Biochemist: Which surface of the target does this nanobody cover? The target is a gamma-glutamylcyclotransferase family protein from Gammaproteobacteria.

Target sequence: MEHLVFVYGTLRQGESNHFLLRDSQFLGFWTTPPDYALYDLGEYPGMIPGRESICGEVYAVNETCLAALDKLEDIPVEYRREVMNTTFGHAWVYIYQDKSKLKNHIPSGDWCNR

Starting nanobody: QVQLQESGGGLVQAGGSLRLSCTTSGFTLDRYYISWFRQAPGEEREFVGAILIIVDIADYADSVKGRFTISRDNAKNTFYLQMNSLKTEDTAVYYCAATGPHGYRLASGQNYWGQGTQVTVSS

Folding the sequences together gives this model.
């Protein structure tokens, strides 16, 4: 079964965890509606509900890859998965759980140009 | 107290093989990368490869792909770097390092370092 995933942080092209997607199909760049906010948590970002647009990438992944991403994101403790509507279809996105740990707002909405 | 200790370095002829060990202690590594870096004299530390422990998936620098393999011994918290088809340009001090799941390719992003072990590849 194939899933779509929207990634906005360390899984993006050129970022530290991108190799987990090396066998997955890149579908394209995509920017969310203004329904989110992005924060720098130190070595990685967290996205929460808000009023800003977030830059990212959409990939088609198999069940094995999705399971690896869930382990990376420490589901359900650190992040949770939600469904997001994209121009490529319904995609999973990882939403940060603990708002008390948010520190440095990324006003651009773009982890790769923060 | 987290500690990393490399061993297994030495002198080997080009084309040969060598296995390095990285013994870990002081914490549970489930959410960590274990990485290997190397440093030749007068150069910066260069990424060699890493394993994301929770998923048991490794990634490698292009210069070592197909020649080097990272593995681990679950019973002893020991990680290995198997180095095959060694070249003289592989001569360096090899370090193991550990970091959380997001910054493993950068030397500046590592939380913990071992002391290093010398590998010398002769022609």
């Amino acid at each position: 079964m194939e899933h779509l995933v929207f990634v906005y942080g360390t899984l993006r092209q050129g970022e530290s965890n991108h190799f987990l997607l090396r066998d997955s199909q890149f579908l394209g760049f995509w920017t969310t509606p203004p329904d989110y906010a992005l924060y720098d948590l130190g070595e990685y970002p967290g996205m929460i509900p808000g009023r800003e647009s977030i830059c990212g990438e959409v990939y088609a992944v198999n069940e094995t890859c999705l399971a690896a991403l869930d382990k990376l994101e420490d589901i359900p403790v650190e992040y949770r998965r939600e469904v997001m509507n994209t121009t490529f279809g319904h995609a999973w996105v990882y939403i940060y759980q603990d708002k008390s740990k948010l520190k440095n707002h990324i006003p651009s909405g773009d982890w790769c140009n923060r | 107290q987290v500690q990393l200790q490399e061993s297994g370095g030495g002198l080997v002829q080009a084309g040969g093989s060598l296995r390095l060990s990285c013994t870990t202690s002081g914490f549970t590594l489930d959410r960590y990368y274990i990485s290997w870096f190397r440093q030749a004299p007068g150069e910066e530390r260069e990424f060699v490869g890493a394993i994301l422990i929770i998923v048991d998936i490794a990634d490698y620098a292009d210069s070592v792909k197909g020649r080097f393999t990272i593995s681990r011994d679950n019973a002893k918290n020991t990680f290995y770097l198997q180095m095959n088809s060694l070249k003289t340009e592989d001569t360096a001090v090899y370090y193991c390092a550990a970091t959380g799941p997001h910054g493993y390719r950068l030397a500046s992003g590592q939380n913990y370092w071992g002391q290093g072990t010398q590998v010398t590849v002769s022609s």

Structural biologist: It covers two helical patches on the target, one bearing N17, F19 and L20, the other A68, K71 and L72, along with nearby loops. Numbering is sequential along each chain, with no antibody scheme. All structures and binding outcomes here are computed predictions, not measurements.

Biochemist: Should I expect I to A at position 57, with N to G at position 111, to leave binding intact or change it?

Structural biologist: The predicted change is for the better, and this variant becomes the incumbent, the design we build on. In CDR2, I57 lies against target F19 and L20, while the smaller alanine keeps only F19. Position 111, in CDR3, has no lasting contact either way, but binder H102 gains packing against target L72. The nanobody may settle differently, though neither mutation can be credited alone.

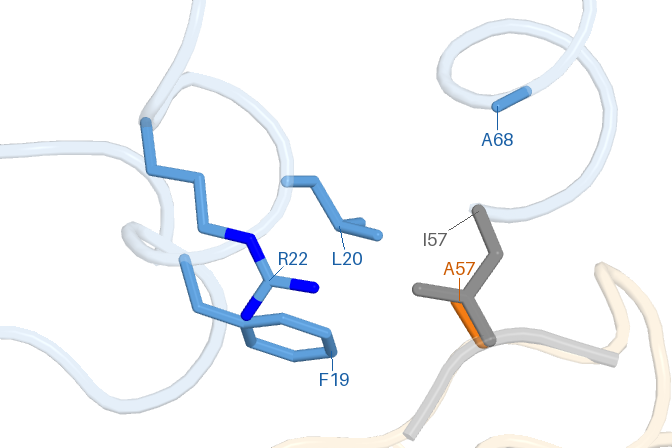
I to A at position 57 near target F19, L20, R22 and A68, with the old side chain gray, the new one orange and target residues blue. In every panel, a dashed line is a polar contact in that particular model; the text goes by what most predictions agree on, which may be fewer bonds.

Biochemist: After H to W at position 102, does binding go down?

Structural biologist: Yes, predicted binding falls. In the incumbent, this CDR3 histidine nestles against target Y44 and L72, and its backbone hydrogen-bonds to target S16. Tryptophan trades all that for contact with target E43, and binder R31 loses its salt bridge to target D74. The larger ring probably doesn't fit.

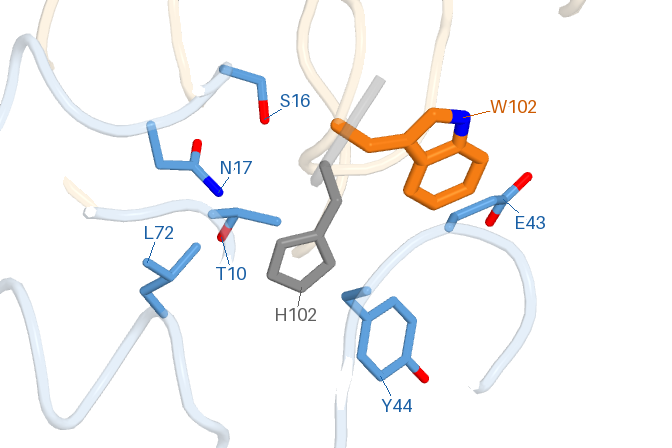
H to W at position 102, with target S16, E43, Y44 and L72.

Biochemist: Is A to S at position 107 worth synthesizing for tighter binding?

Structural biologist: Probably not, since modelled binding is about the same, so alanine stays. Neither residue at this CDR3 position steadily touches the target, leaving the added hydroxyl without a partner there.

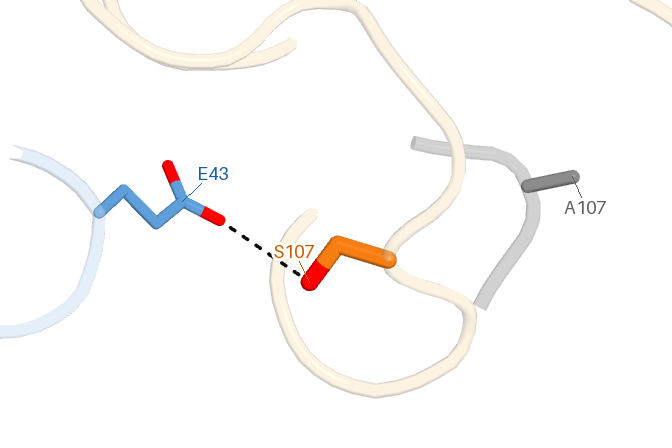
A to S at position 107 near target E43, with the old binder laid onto the new pose.

Biochemist: Imagine the incumbent with only Q to Y at position 110. How would its affinity compare?

Structural biologist: It is predicted to be lower. Q110 in CDR3 just grazes target E43, and tyrosine makes no lasting contact. So small a difference doesn't really explain the loss.

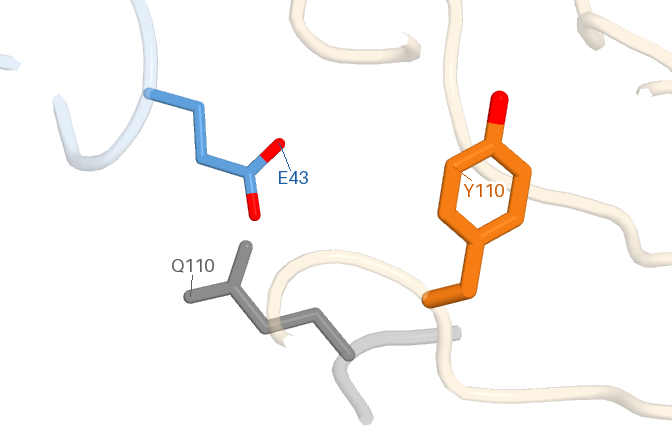
Q to Y at position 110, with target E43.

Biochemist: Would I to Q at position 54, with D to W at position 59, mature affinity?

Structural biologist: No, computed affinity erodes sharply, and the nanobody cannot be placed reliably. Both residues are in CDR2. I54 rests against target K71, while D59 touches target F19 and pairs with target R22. Glutamine makes a nonpolar contact polar, and tryptophan replaces a complementary charge with bulk. Either could be responsible.

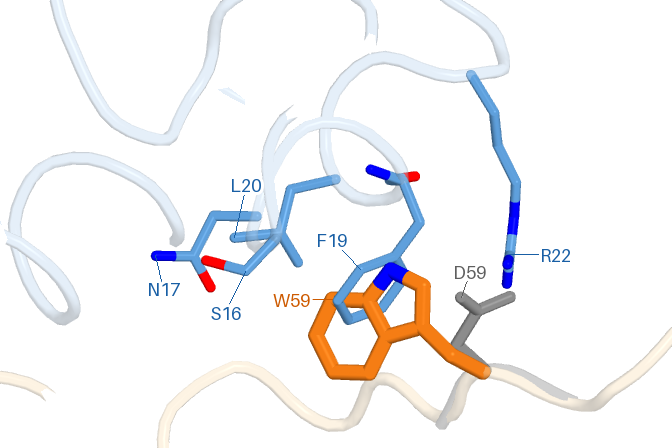
D to W at position 59 near target F19, L20 and R22, with the variant laid onto the earlier pose.

Biochemist: Would R to P at position 31, with D to E at position 59, change binding?

Structural biologist: Yes, it is predicted to be far worse, with no dependable binding arrangement. R31 in CDR1 hydrogen-bonds to the backbone of target K71 and L72 and forms a salt bridge with target D74. Proline cannot replace those interactions. Glutamate keeps the charge at 59 but adds length. I suspect the proline, though this pair doesn't separate the effects.

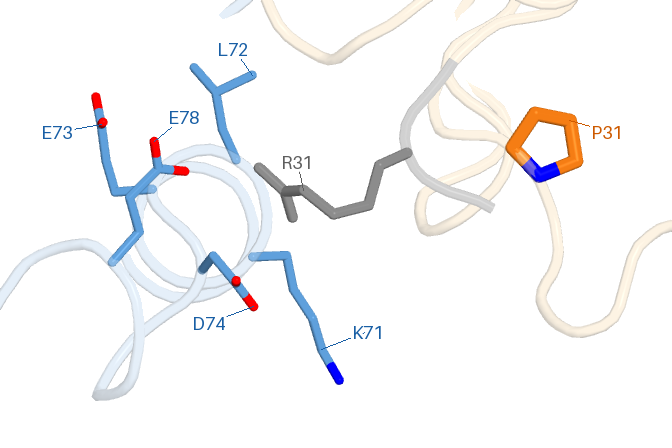
R to P at position 31, with target K71, L72, D74 and E78.

Biochemist: Does binding drop after Y to F at position 33?

Structural biologist: Yes, steeply in the prediction, and the complex becomes uncertain. Y33 in CDR1 lies against target F19 and hydrogen-bonds to target N17. Phenylalanine lacks only the hydroxyl, which suggests that this bond matters greatly.

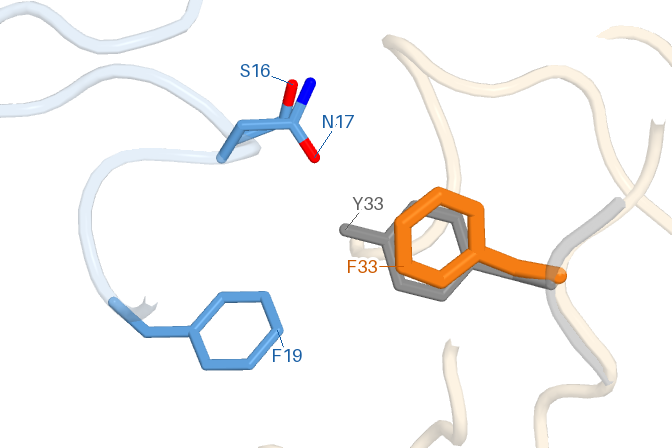
Y to F at position 33 near target S16, N17 and F19, with the variant laid onto the earlier pose.

Biochemist: Is R to G at position 31 worth making?

Structural biologist: No, it is expected to bind far worse, with no clear placement. This time position 31 changes alone, supporting the idea that arginine's reach to the target backbone and its charge near target D74 anchor the nanobody.

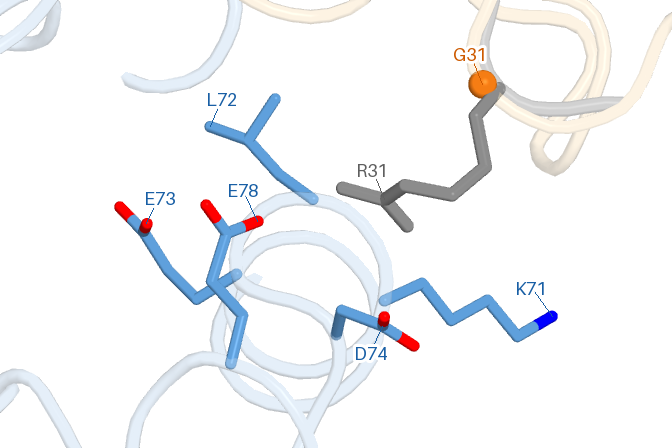
R to G at position 31 near target K71, L72 and D74, with the variant laid onto the earlier pose.

Biochemist: Suppose the only difference is P to G at position 101. How does affinity compare?

Structural biologist: Predicted affinity is much lower, and the docking is unreliable. The backbone of P101 in CDR3 hydrogen-bonds to target N17. Glycine has the same carbonyl, so I infer that proline's rigidity holds it in position.

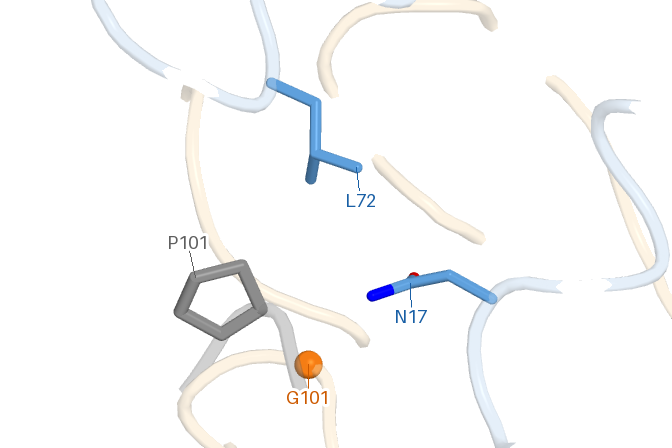
P to G at position 101, with target N17 and L72.

Biochemist: Would I to L at position 54 count as affinity maturation?

Structural biologist: No, modelled affinity falls heavily, with no trustworthy complex. Leucine is similarly hydrophobic but branches farther from the backbone. Isoleucine's shape may be needed against target K71 or to support CDR2, although that contact hardly explains so large a loss.

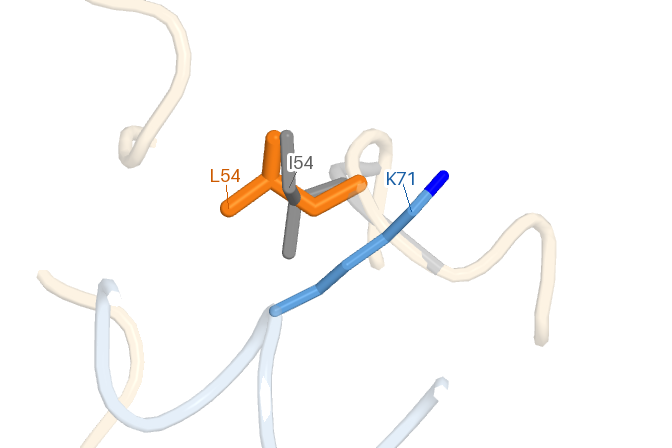
I to L at position 54, with target K71.

Biochemist: Should L to G at position 52, with A to V at position 58, leave binding intact or alter it?

Structural biologist: Predicted binding becomes much worse, and the orientation is unresolved. In CDR2, L52 brushes target L20 and L72, while the backbone of A58 bonds to target R22. Glycine could loosen the loop, or valine could crowd it, and I can't tell which matters.

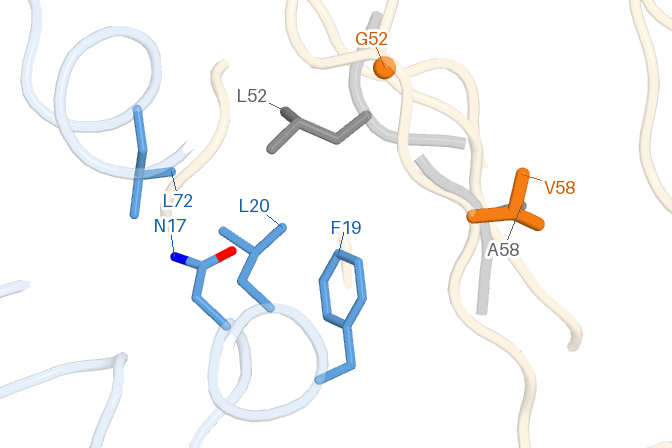
L to G at position 52 and A to V at position 58, with target N17, F19, L20 and L72.

Biochemist: After T to S at position 99, does binding go down?

Structural biologist: No, it is predicted to go up, and this variant becomes the incumbent. Neither residue holds a contact with the target, so contacts don't explain the gain. Removing a methyl group might let CDR3 settle more comfortably.

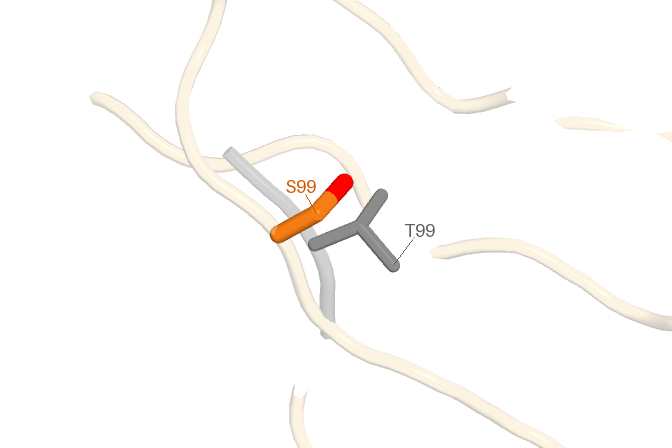
T to S at position 99, with no target residue close enough to draw.

Biochemist: With S99 in place, is P to G at position 101 worth synthesizing?

Structural biologist: No, it is again expected to bind far worse. Position 101 loses its bond to target N17, and although the backbone of binder H102 picks one up, binder R31 loses its bonds to target K71 and L72. Loosening CDR3 seems to disturb CDR1's grip too.

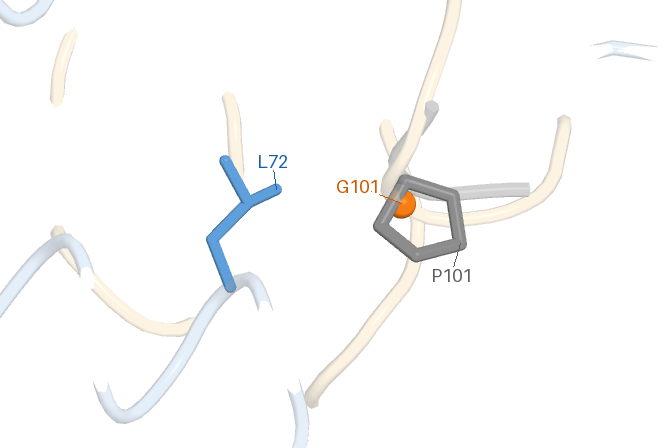
P to G at position 101, with target L72.

Biochemist: Picture the incumbent with just L to P at position 106. Where does its affinity stand?

Structural biologist: Computed affinity is higher, making this the new incumbent. Position 106 has no persistent target contact before or after, but binder Y33 gains packing against target N17, and binder D59 regains its salt bridge with target R22. Proline may help indirectly by restricting CDR3's shape.

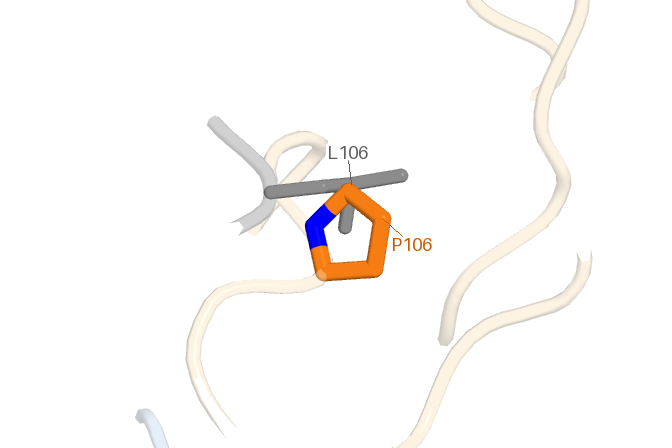
L to P at position 106, with no target residue close enough to draw.

Biochemist: Is Y to T at position 33 an affinity-maturing mutation?

Structural biologist: No, it erodes predicted affinity. Threonine loses the contacts with target N17 and F19, although binder L52 now packs against target F19 and L20. Taken with the phenylalanine result, this suggests the site needs both a hydroxyl and the reach to deliver it.

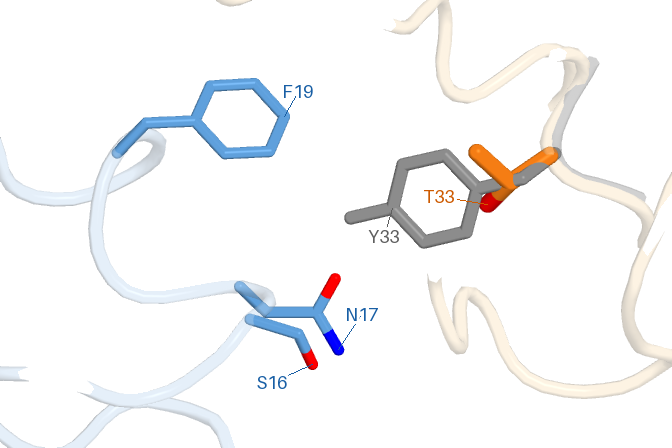
Y to T at position 33, with target S16, N17 and F19.

Biochemist: Should I expect S to K at position 108 to change binding?

Structural biologist: Modelled binding stays roughly level, so the incumbent stands. Neither residue at this CDR3 position engages the target steadily, and lysine forms no lasting salt bridge with target E43.

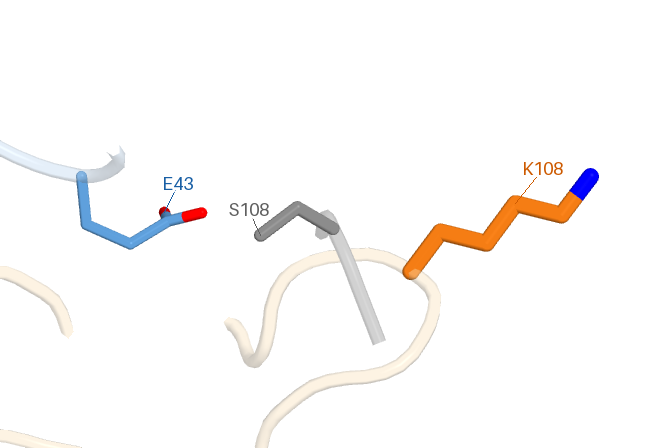
S to K at position 108, with target E43.

Biochemist: Which design comes out best overall?

Structural biologist: The one carrying I to A at position 57, T to S at position 99, L to P at position 106 and N to G at position 111. It is predicted to bind far better than the start, with a confidently modelled interface.

Final nanobody: QVQLQESGGGLVQAGGSLRLSCTTSGFTLDRYYISWFRQAPGEEREFVGAILIIVDAADYADSVKGRFTISRDNAKNTFYLQMNSLKTEDTAVYYCAASGPHGYRPASGQGYWGQGTQVTVSS

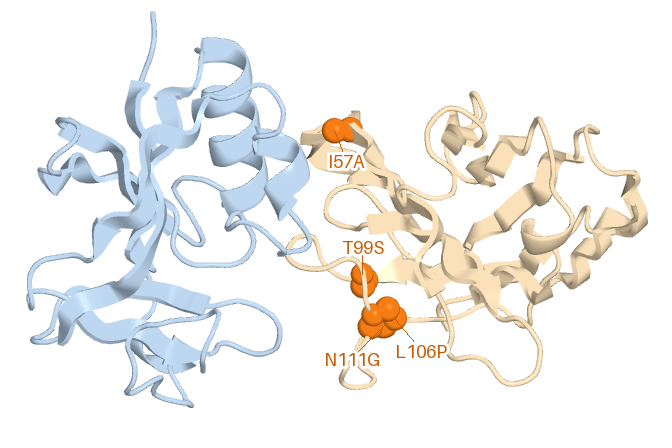
The whole final complex, with the target pale blue, the binder pale orange and side chains that differ from the start as orange spheres.

Biochemist: So what does this target want from a binder?

Structural biologist: The predictions favor arginine at 31 to reach the backbone of target K71 and L72, tyrosine at 33 for target N17 and F19, and isoleucine at 54 against target K71. In CDR3, they favor proline at 101 to present its backbone to target N17, and histidine at 102 against target Y44 and L72. Alanine at 57 suits target F19 and aspartate at 59 complements target R22, though both positions change only in paired mutations.

They argue against glycine at 31 or 101, losing tyrosine's hydroxyl or reach at 33, leucine at 54, and large aromatics at 102 or 110. They favor preserving the central contacts, where even conservative mutations can be costly, while tuning CDR3 residues that make no steady target contact, as with serine at 99 and proline at 106.